Interviewer: The binder covers a surface of muconolactone Delta-isomerase, from Mycobacteriaceae, made up of a helix, neighboring strands and a connecting loop.

The target sequence is: MLFHVHMATHVPDTMDADTLADLQAKERAHGAPLQESGVWRHLWRVAGKFENISIFDVSGPDELHDILSELPLHPYMNVTVTALCHHPGSIRRDDES

The starting design, a 63-residue minibinder, is: MSELERVAEEYLEQMRQADSLAEIKRLAKEFLDYAGGEDLEVASSFLTRYMRIRRDFWRRQAQ

A model of the two together, with the target as the first chain:
Amino acid sequence: MLFHVHMATHVPDTMDADTLADLQAKERAHGAPLQESGVWRHLWRVAGKFENISIFDVSGPDELHDILSELPLHPYMNVTVTALCHHPGSIRRDDES
Amino acid sequence: MSELERVAEEYLEQMRQADSLAEIKRLAKEFLDYAGGEDLEVASSFLTRYMRIRRDFWRRQAQ
């Protein structure tokens, strides 16, 4: 199952730079194995913003719940989830899940 | 409003009243197990609202 996830991150100006770097390192550590497995199938920067547009390829909403619940930066994120399905006009084989 | 949508709203209201992050996570898991993968639009809306309730709860504890 494919899910579009938009993550908009806004950290407080008062956050210590070492604390932010630590959280970002934990984010990378959480996300890297998911990207390598293809579960975190696409990850794109929203240009000029601390935001991403992602596609997750998971077994269902329960697996997505577990992944999103462990995001180290989740306290500073506005997360929006949209389920996707195959578009009947799509000609690409690799957009199937 | 569908029956699954009504049940989702009941769980979301319970999350808003919860006293712990663990209870919020448990309620979300319980609803998703109940829904059983039925109606992915409801599940997506629910996950969006769960993540916002969870974020807001965490921020209140960090105050």

How do they fit together?

Designer: The binder's second helix lies against the target helix, near its acidic Asp62, Asp66 and Glu70. The third runs past target Val81 and Leu68 to the loop at His74 and Pro75. All structures and outcomes here are computed, and would need experiments to confirm them. Each mutant is built on and compared with the working design, the best one so far.

Interviewer: What's the binding outcome of the binder swaps K25N and Y50N?

Designer: No meaningful shift is predicted, so the starting design stays. Binder Asn25 trades the lysine's salt bridge with target Glu70 for contact with His65. Binder Asn50 keeps the tyrosine's hydrogen bond to target His65 but loses the one to Ser69. Neither lost interaction seems essential here.

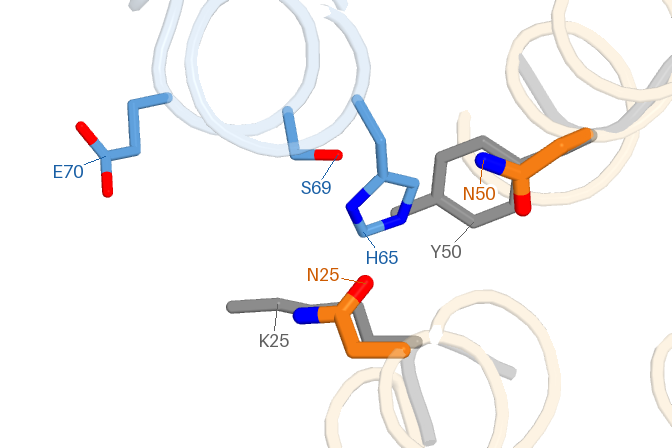
K25N and Y50N are shown with old side chains gray, new ones orange, and target His65, Ser69 and Glu70 blue. In every panel, a dashed line is a polar contact in that particular model; some don't hold up in repeat predictions, and the text doesn't count them.

Interviewer: In which direction do S44A and W58F push binding?

Designer: Upward, as predicted here, and this mutant becomes the working design. Binder Ala44 gives up serine's hydrogen bond to the target Ala83 backbone and nestles against Val81, Thr82 and Ala83. Binder Phe58 covers target His74 and Pro75, as tryptophan does. A methyl group may suit that largely nonpolar strand patch, but either swap could supply the gain.

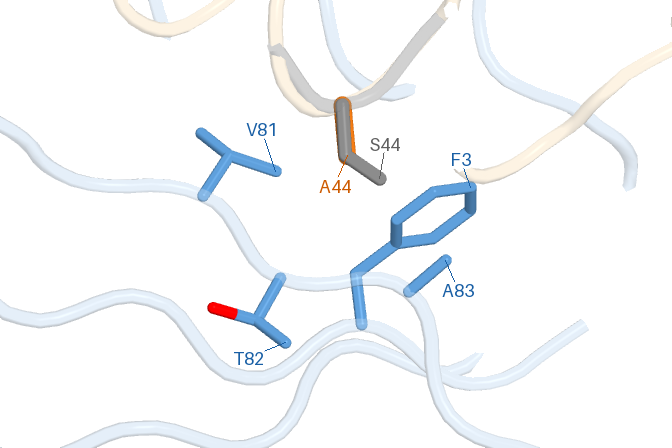
S44A is shown beside target Phe3, Val81, Thr82 and Ala83.

Interviewer: Is L40V with L47W enhancing, neutral or detrimental for affinity?

Designer: Strongly detrimental in the prediction, with no reliable bound arrangement. In the working design, binder Leu40 touches target Met1 and Pro61, while binder Leu47 fits among target Pro61, Leu64, His65 and Val81. Tryptophan may be too bulky for that space.

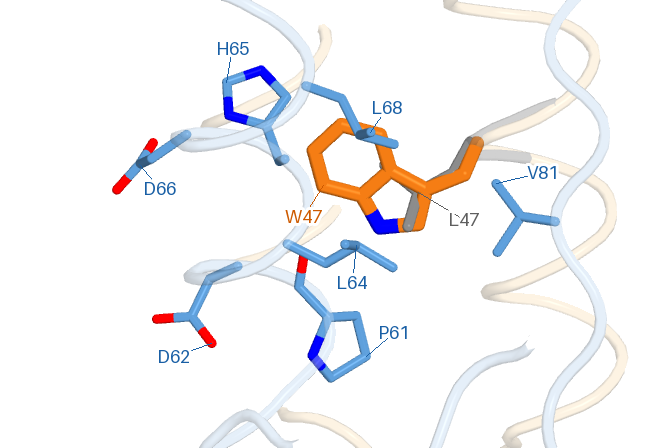
L47W is overlaid on the working design's pose, among target Pro61, Leu64, His65 and Val81.

Interviewer: How do K29Y and L32E alter the interaction?

Designer: The modelled interaction is greatly diminished. Binder Tyr29 replaces a salt bridge to target Asp66 with a hydrogen bond. Binder Glu32 bonds to target His65 but loses leucine's contact with Pro61, and binder Lys25 loses its bridge to target Glu70. Removing a positive charge and adding a negative one probably suits this acidic helix poorly.

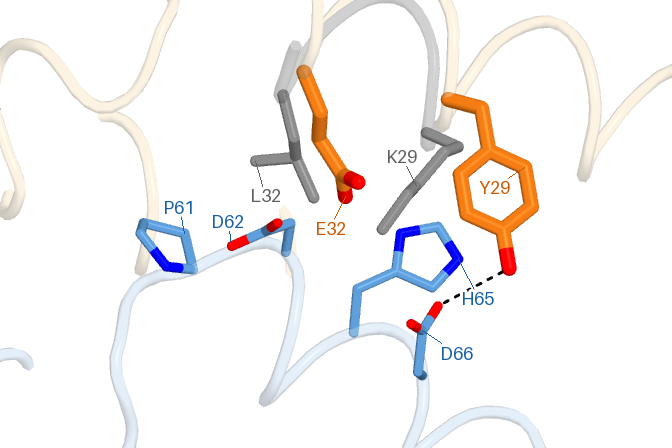
K29Y and L32E face target Pro61, Asp62, His65 and Asp66.

Interviewer: Do L4P and T48V cost us anything in binding?

Designer: Yes, a large loss is predicted, and the binder's placement becomes uncertain. Binder Thr48 rests on target Thr80 and hydrogen-bonds to the Val81 backbone; valine has a similar shape but no hydroxyl. Binder Leu4 has no lasting target contact, though proline there could disturb the first helix.

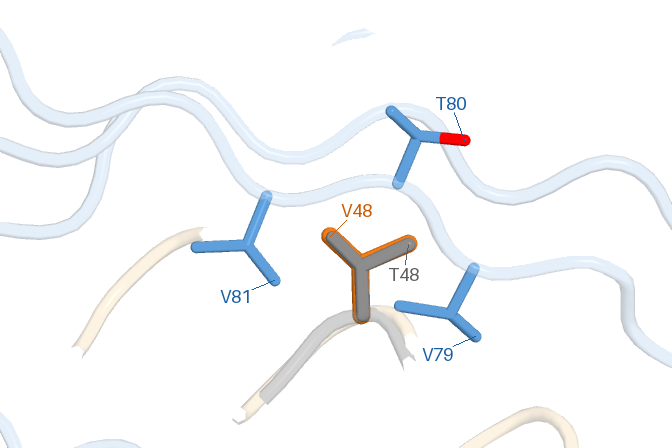
T48V is overlaid on the working design's pose, beside target Val79, Thr80 and Val81.

Interviewer: What's the outcome of L40V with R52Y?

Designer: No real shift in computed binding, so neither is kept. Binder Val40 still touches target Met1 and exchanges Pro61 for Ala83. Binder Tyr52 reaches target Asn78, where the working design's arginine has no stable partner, while binder Tyr50 loses its bond to target His65. Valine's being tolerated here points toward L47W as the trouble in the earlier pair.

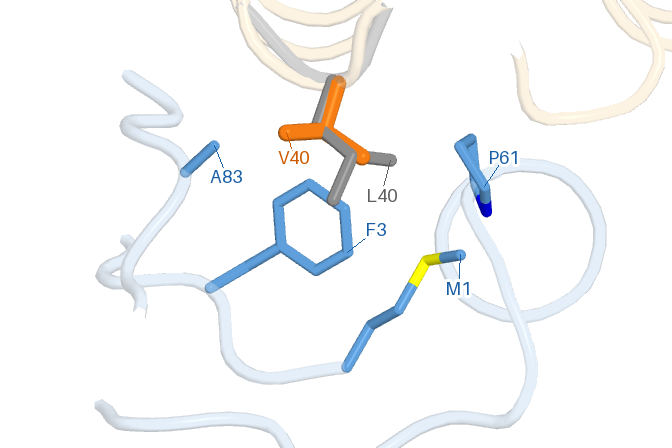
L40V appears with target Met1, Phe3, Pro61 and Ala83.

Interviewer: Which way do T48Y and F58W push binding?

Designer: Sharply downward in the prediction, leaving no trustworthy complex. Binder Trp58 already fits the target loop in the starting design, so suspicion falls on Tyr48. Its long ring probably cannot reproduce threonine's close hydrogen bond to the target Val81 backbone.

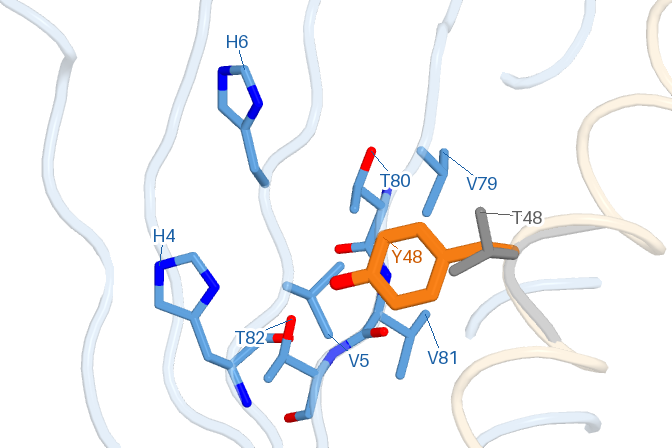
T48Y is overlaid on the working design's pose, near target His4, His6, Thr80 and Val81.

Interviewer: How would you classify A44L with R54P?

Designer: As severely detrimental to predicted affinity, with no settled pose. Leucine may crowd the target strand where binder Ala44 fits. Binder Arg54 contacts target His74 and bonds to the Ser69 backbone; proline lacks that reach and could kink the third helix. Either might be enough.

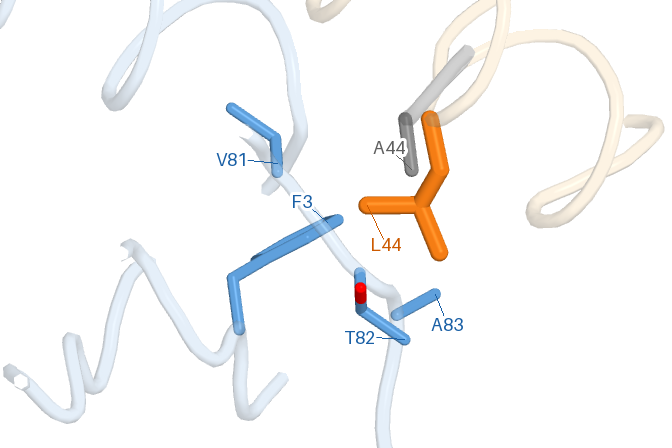
A44L is overlaid on the working design's pose, against target Phe3, Val81, Thr82 and Ala83.

Interviewer: What do E41I and R55Y do to the interaction?

Designer: It is predicted to be much diminished, and no dependable arrangement emerges. Binder Glu41 only grazes target Ala83, whereas binder Arg55 lies along target Pro75 and bonds to the Met77 backbone. Losing that flexible hydrogen-bond donor seems the likelier cause.

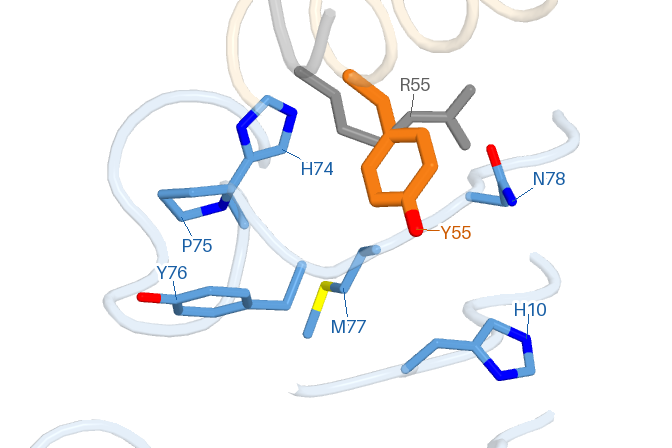
R55Y is shown near target His74, Pro75, Met77 and Asn78.

Interviewer: Is there a binding cost to T48Y with M51I?

Designer: Yes, a heavy computed cost, with no clear placement on the target. Binder Met51 normally reaches the hydrophobic target residues Leu68 and Val79, which shorter, branched isoleucine may fit less well. But T48Y is already suspect, so this says little about isoleucine alone.

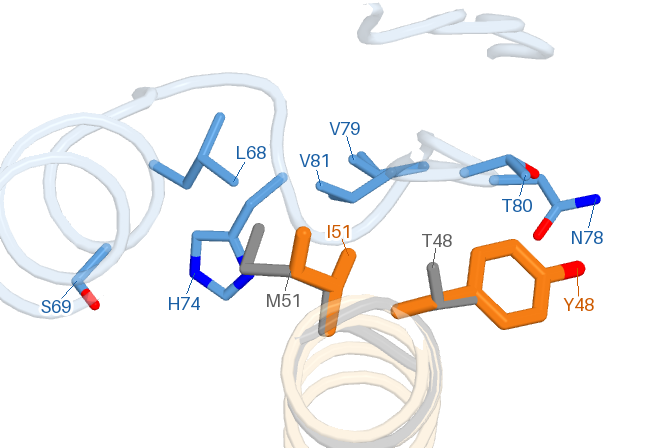
T48Y and M51I are overlaid on the working design's pose, by target Leu68, Val79, Thr80 and Val81.

Interviewer: What's the binding outcome of Y50F and F58M?

Designer: A predicted reduction. Without the hydroxyl, binder Phe50 still touches target His65 but cannot hydrogen-bond to it or Ser69. Binder Met58 keeps target Pro75 and loses His74. Binder Met51 and Arg55 pick up that histidine, apparently without compensating, and binder Lys25 loses its salt bridge. Since the tolerated Asn50 retains a bond to target His65, a polar group there may matter.

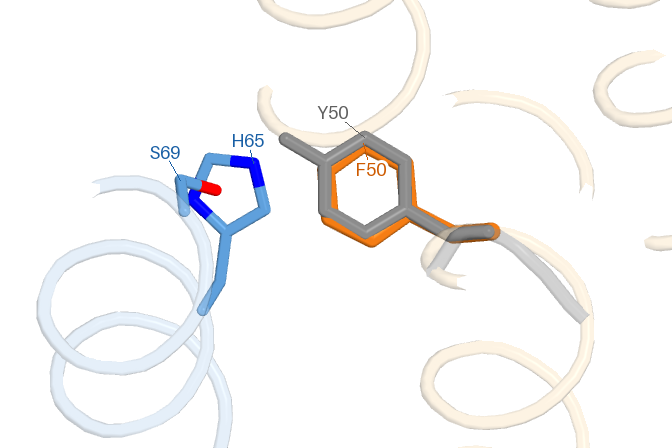
Y50F is shown beside target His65 and Ser69.

Interviewer: In which direction do K25Y and L40V move binding?

Designer: Nowhere much; predicted binding stays put, and so does the working design. Binder Tyr25 gives up the bridge to target Glu70 but lies against His65 and Ser69 and bonds to Asp66, perhaps an even trade. Binder Val40 again touches target Met1 and Ala83.

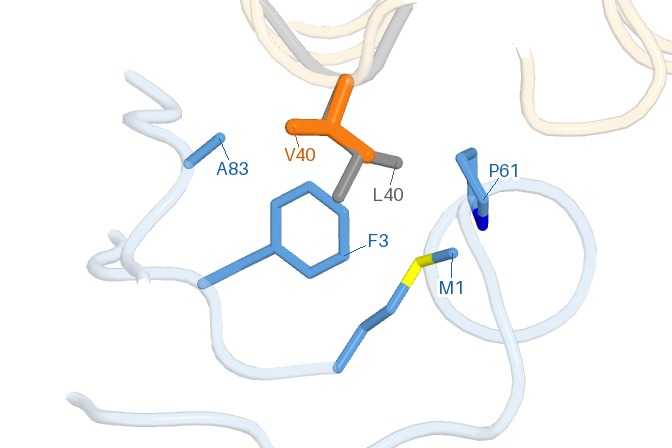
L40V is shown among target Met1, Phe3, Pro61 and Ala83.

Interviewer: Are A28Q and R55M together enhancing, neutral or detrimental?

Designer: Highly detrimental as modelled, with no convincing bound structure. Methionine's side chain cannot replace binder Arg55's hydrogen bond to the target Met77 backbone. Binder Ala28 just brushes target His65, and the longer glutamine might also run out of room.

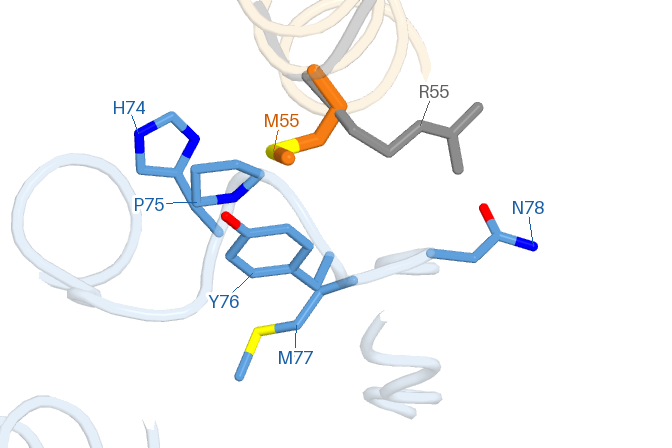
R55M is overlaid on the working design's pose, near target Pro75, Met77 and Asn78.

Interviewer: How do A28G and D33V alter the interaction?

Designer: It is enhanced in the prediction, and both swaps join the working design. Binder Asp33 sits near the like-charged target Asp62; valine removes that likely repulsion and rests against it. Binder Gly28 hardly contacts target His65, but binder Lys25 and Lys29 gain backbone hydrogen bonds to that histidine, perhaps because glycine makes room. Binder Leu40 and Leu47 lose contact with target Pro61. Neither swap can take sole credit.

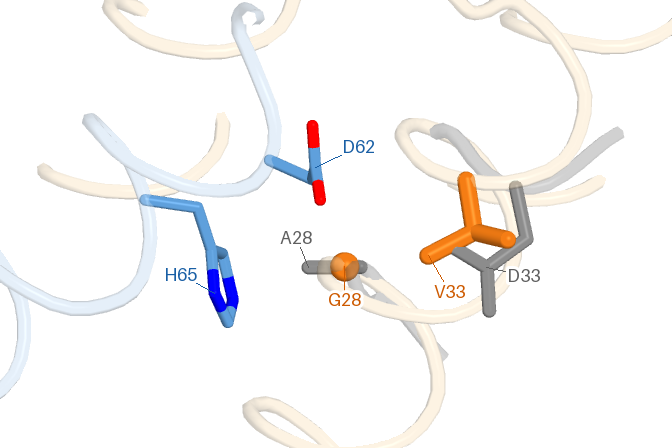
D33V and A28G face target Asp62 and His65.

Interviewer: Do A44S and T48V cost us any binding?

Designer: Yes, a great deal by prediction, and the pose is unresolved. Binder Ala44 sits against target Phe3, Val81, Thr82 and Ala83, but the starting design accommodates serine there. That makes the loss of binder Thr48's hydroxyl, beside the target Val81 backbone, the stronger suspect.

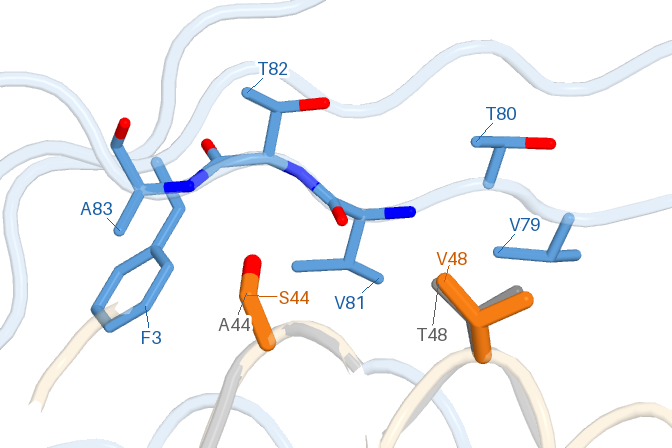
A44S and T48V are overlaid on the working design's pose, along target Phe3 and Val79 through Ala83.

Interviewer: What's the outcome of L32R with A43W?

Designer: A large reduction in expected binding. Binder Arg32 gains a salt bridge to target Asp62 but loses leucine's contact with Pro61, which binder Trp43 touches as alanine does. Binder Lys25 loses its links to target His65, Ser69 and Glu70. The added bulk may shift the second helix, outweighing the new bridge and binder Arg52's new bonds to target Asn78 and Thr80.

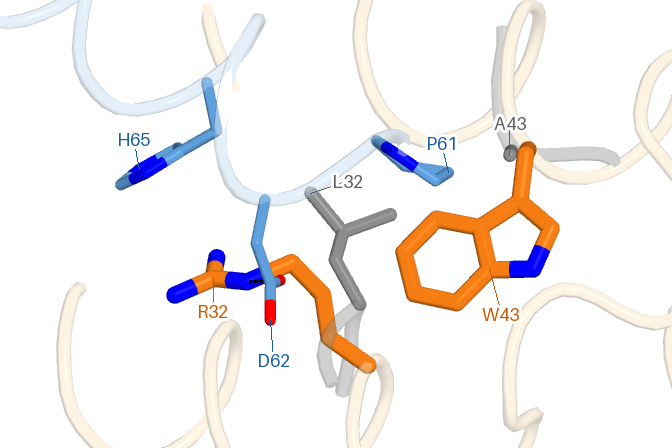
L32R and A43W appear with target Pro61, Asp62 and His65.

Interviewer: Which way do V33G and F58L push binding?

Designer: Downward, by the computed estimate. Binder Gly33 loses valine's contact with target Asp62, and binder Leu58 touches target Pro75 but no longer His74. Binder Lys25 also loses its hold on the target helix. New contacts, including a bridge from binder Lys29 to target Asp62, apparently fall short of compensating.

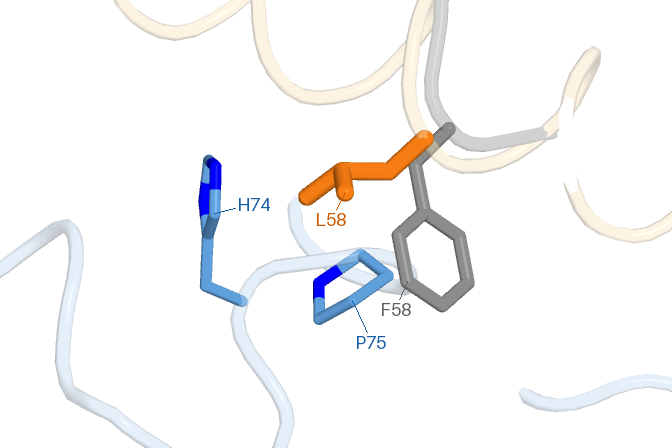
F58L is shown beside target His74 and Pro75.

Interviewer: Which design comes out best overall?

Designer: The one carrying A28G, D33V, S44A and W58F. It is predicted to bind far better than the start, with a confidently modelled interface.

Its sequence is: MSELERVAEEYLEQMRQADSLAEIKRLGKEFLVYAGGEDLEVAASFLTRYMRIRRDFFRRQAQ

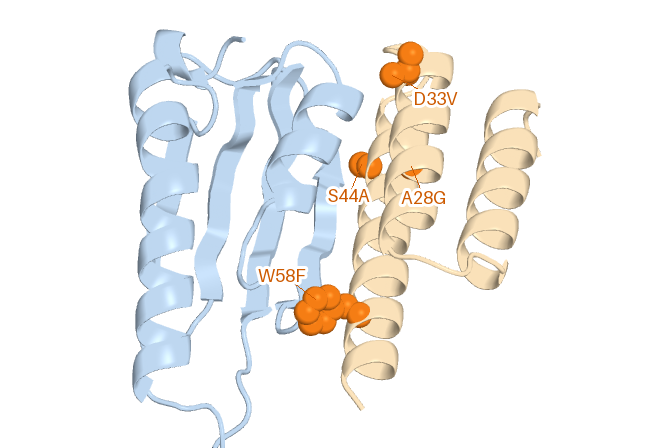
The final complex shows the target in pale blue and the binder in pale orange, with A28G, D33V, S44A and W58F as orange spheres.

Interviewer: So what does this target want from a binder?

Designer: The swaps come in pairs, so preferences at single positions are inferences. Facing the acidic target helix, the predictions favor binder Lys29 for charge pairing, nonpolar Leu32 and Val33, a tiny residue at 28, and a side chain at 50 that can hydrogen-bond to target His65. Along the strand, they favor small Ala44, hydroxyl-bearing Thr48, and hydrophobic Leu47 and Met51 on the binder. Around the loop, they favor binder Arg54 and Arg55 bonding to the target backbone, and an aromatic ring at 58 spanning target His74 and Pro75.

Binder positions 25, 40 and 52 allow some variation. The predictions argue against acidic residues facing target Asp62, prolines within the binder's helices, extra bulk at the snug central positions, and replacing binder Thr48 or Arg55.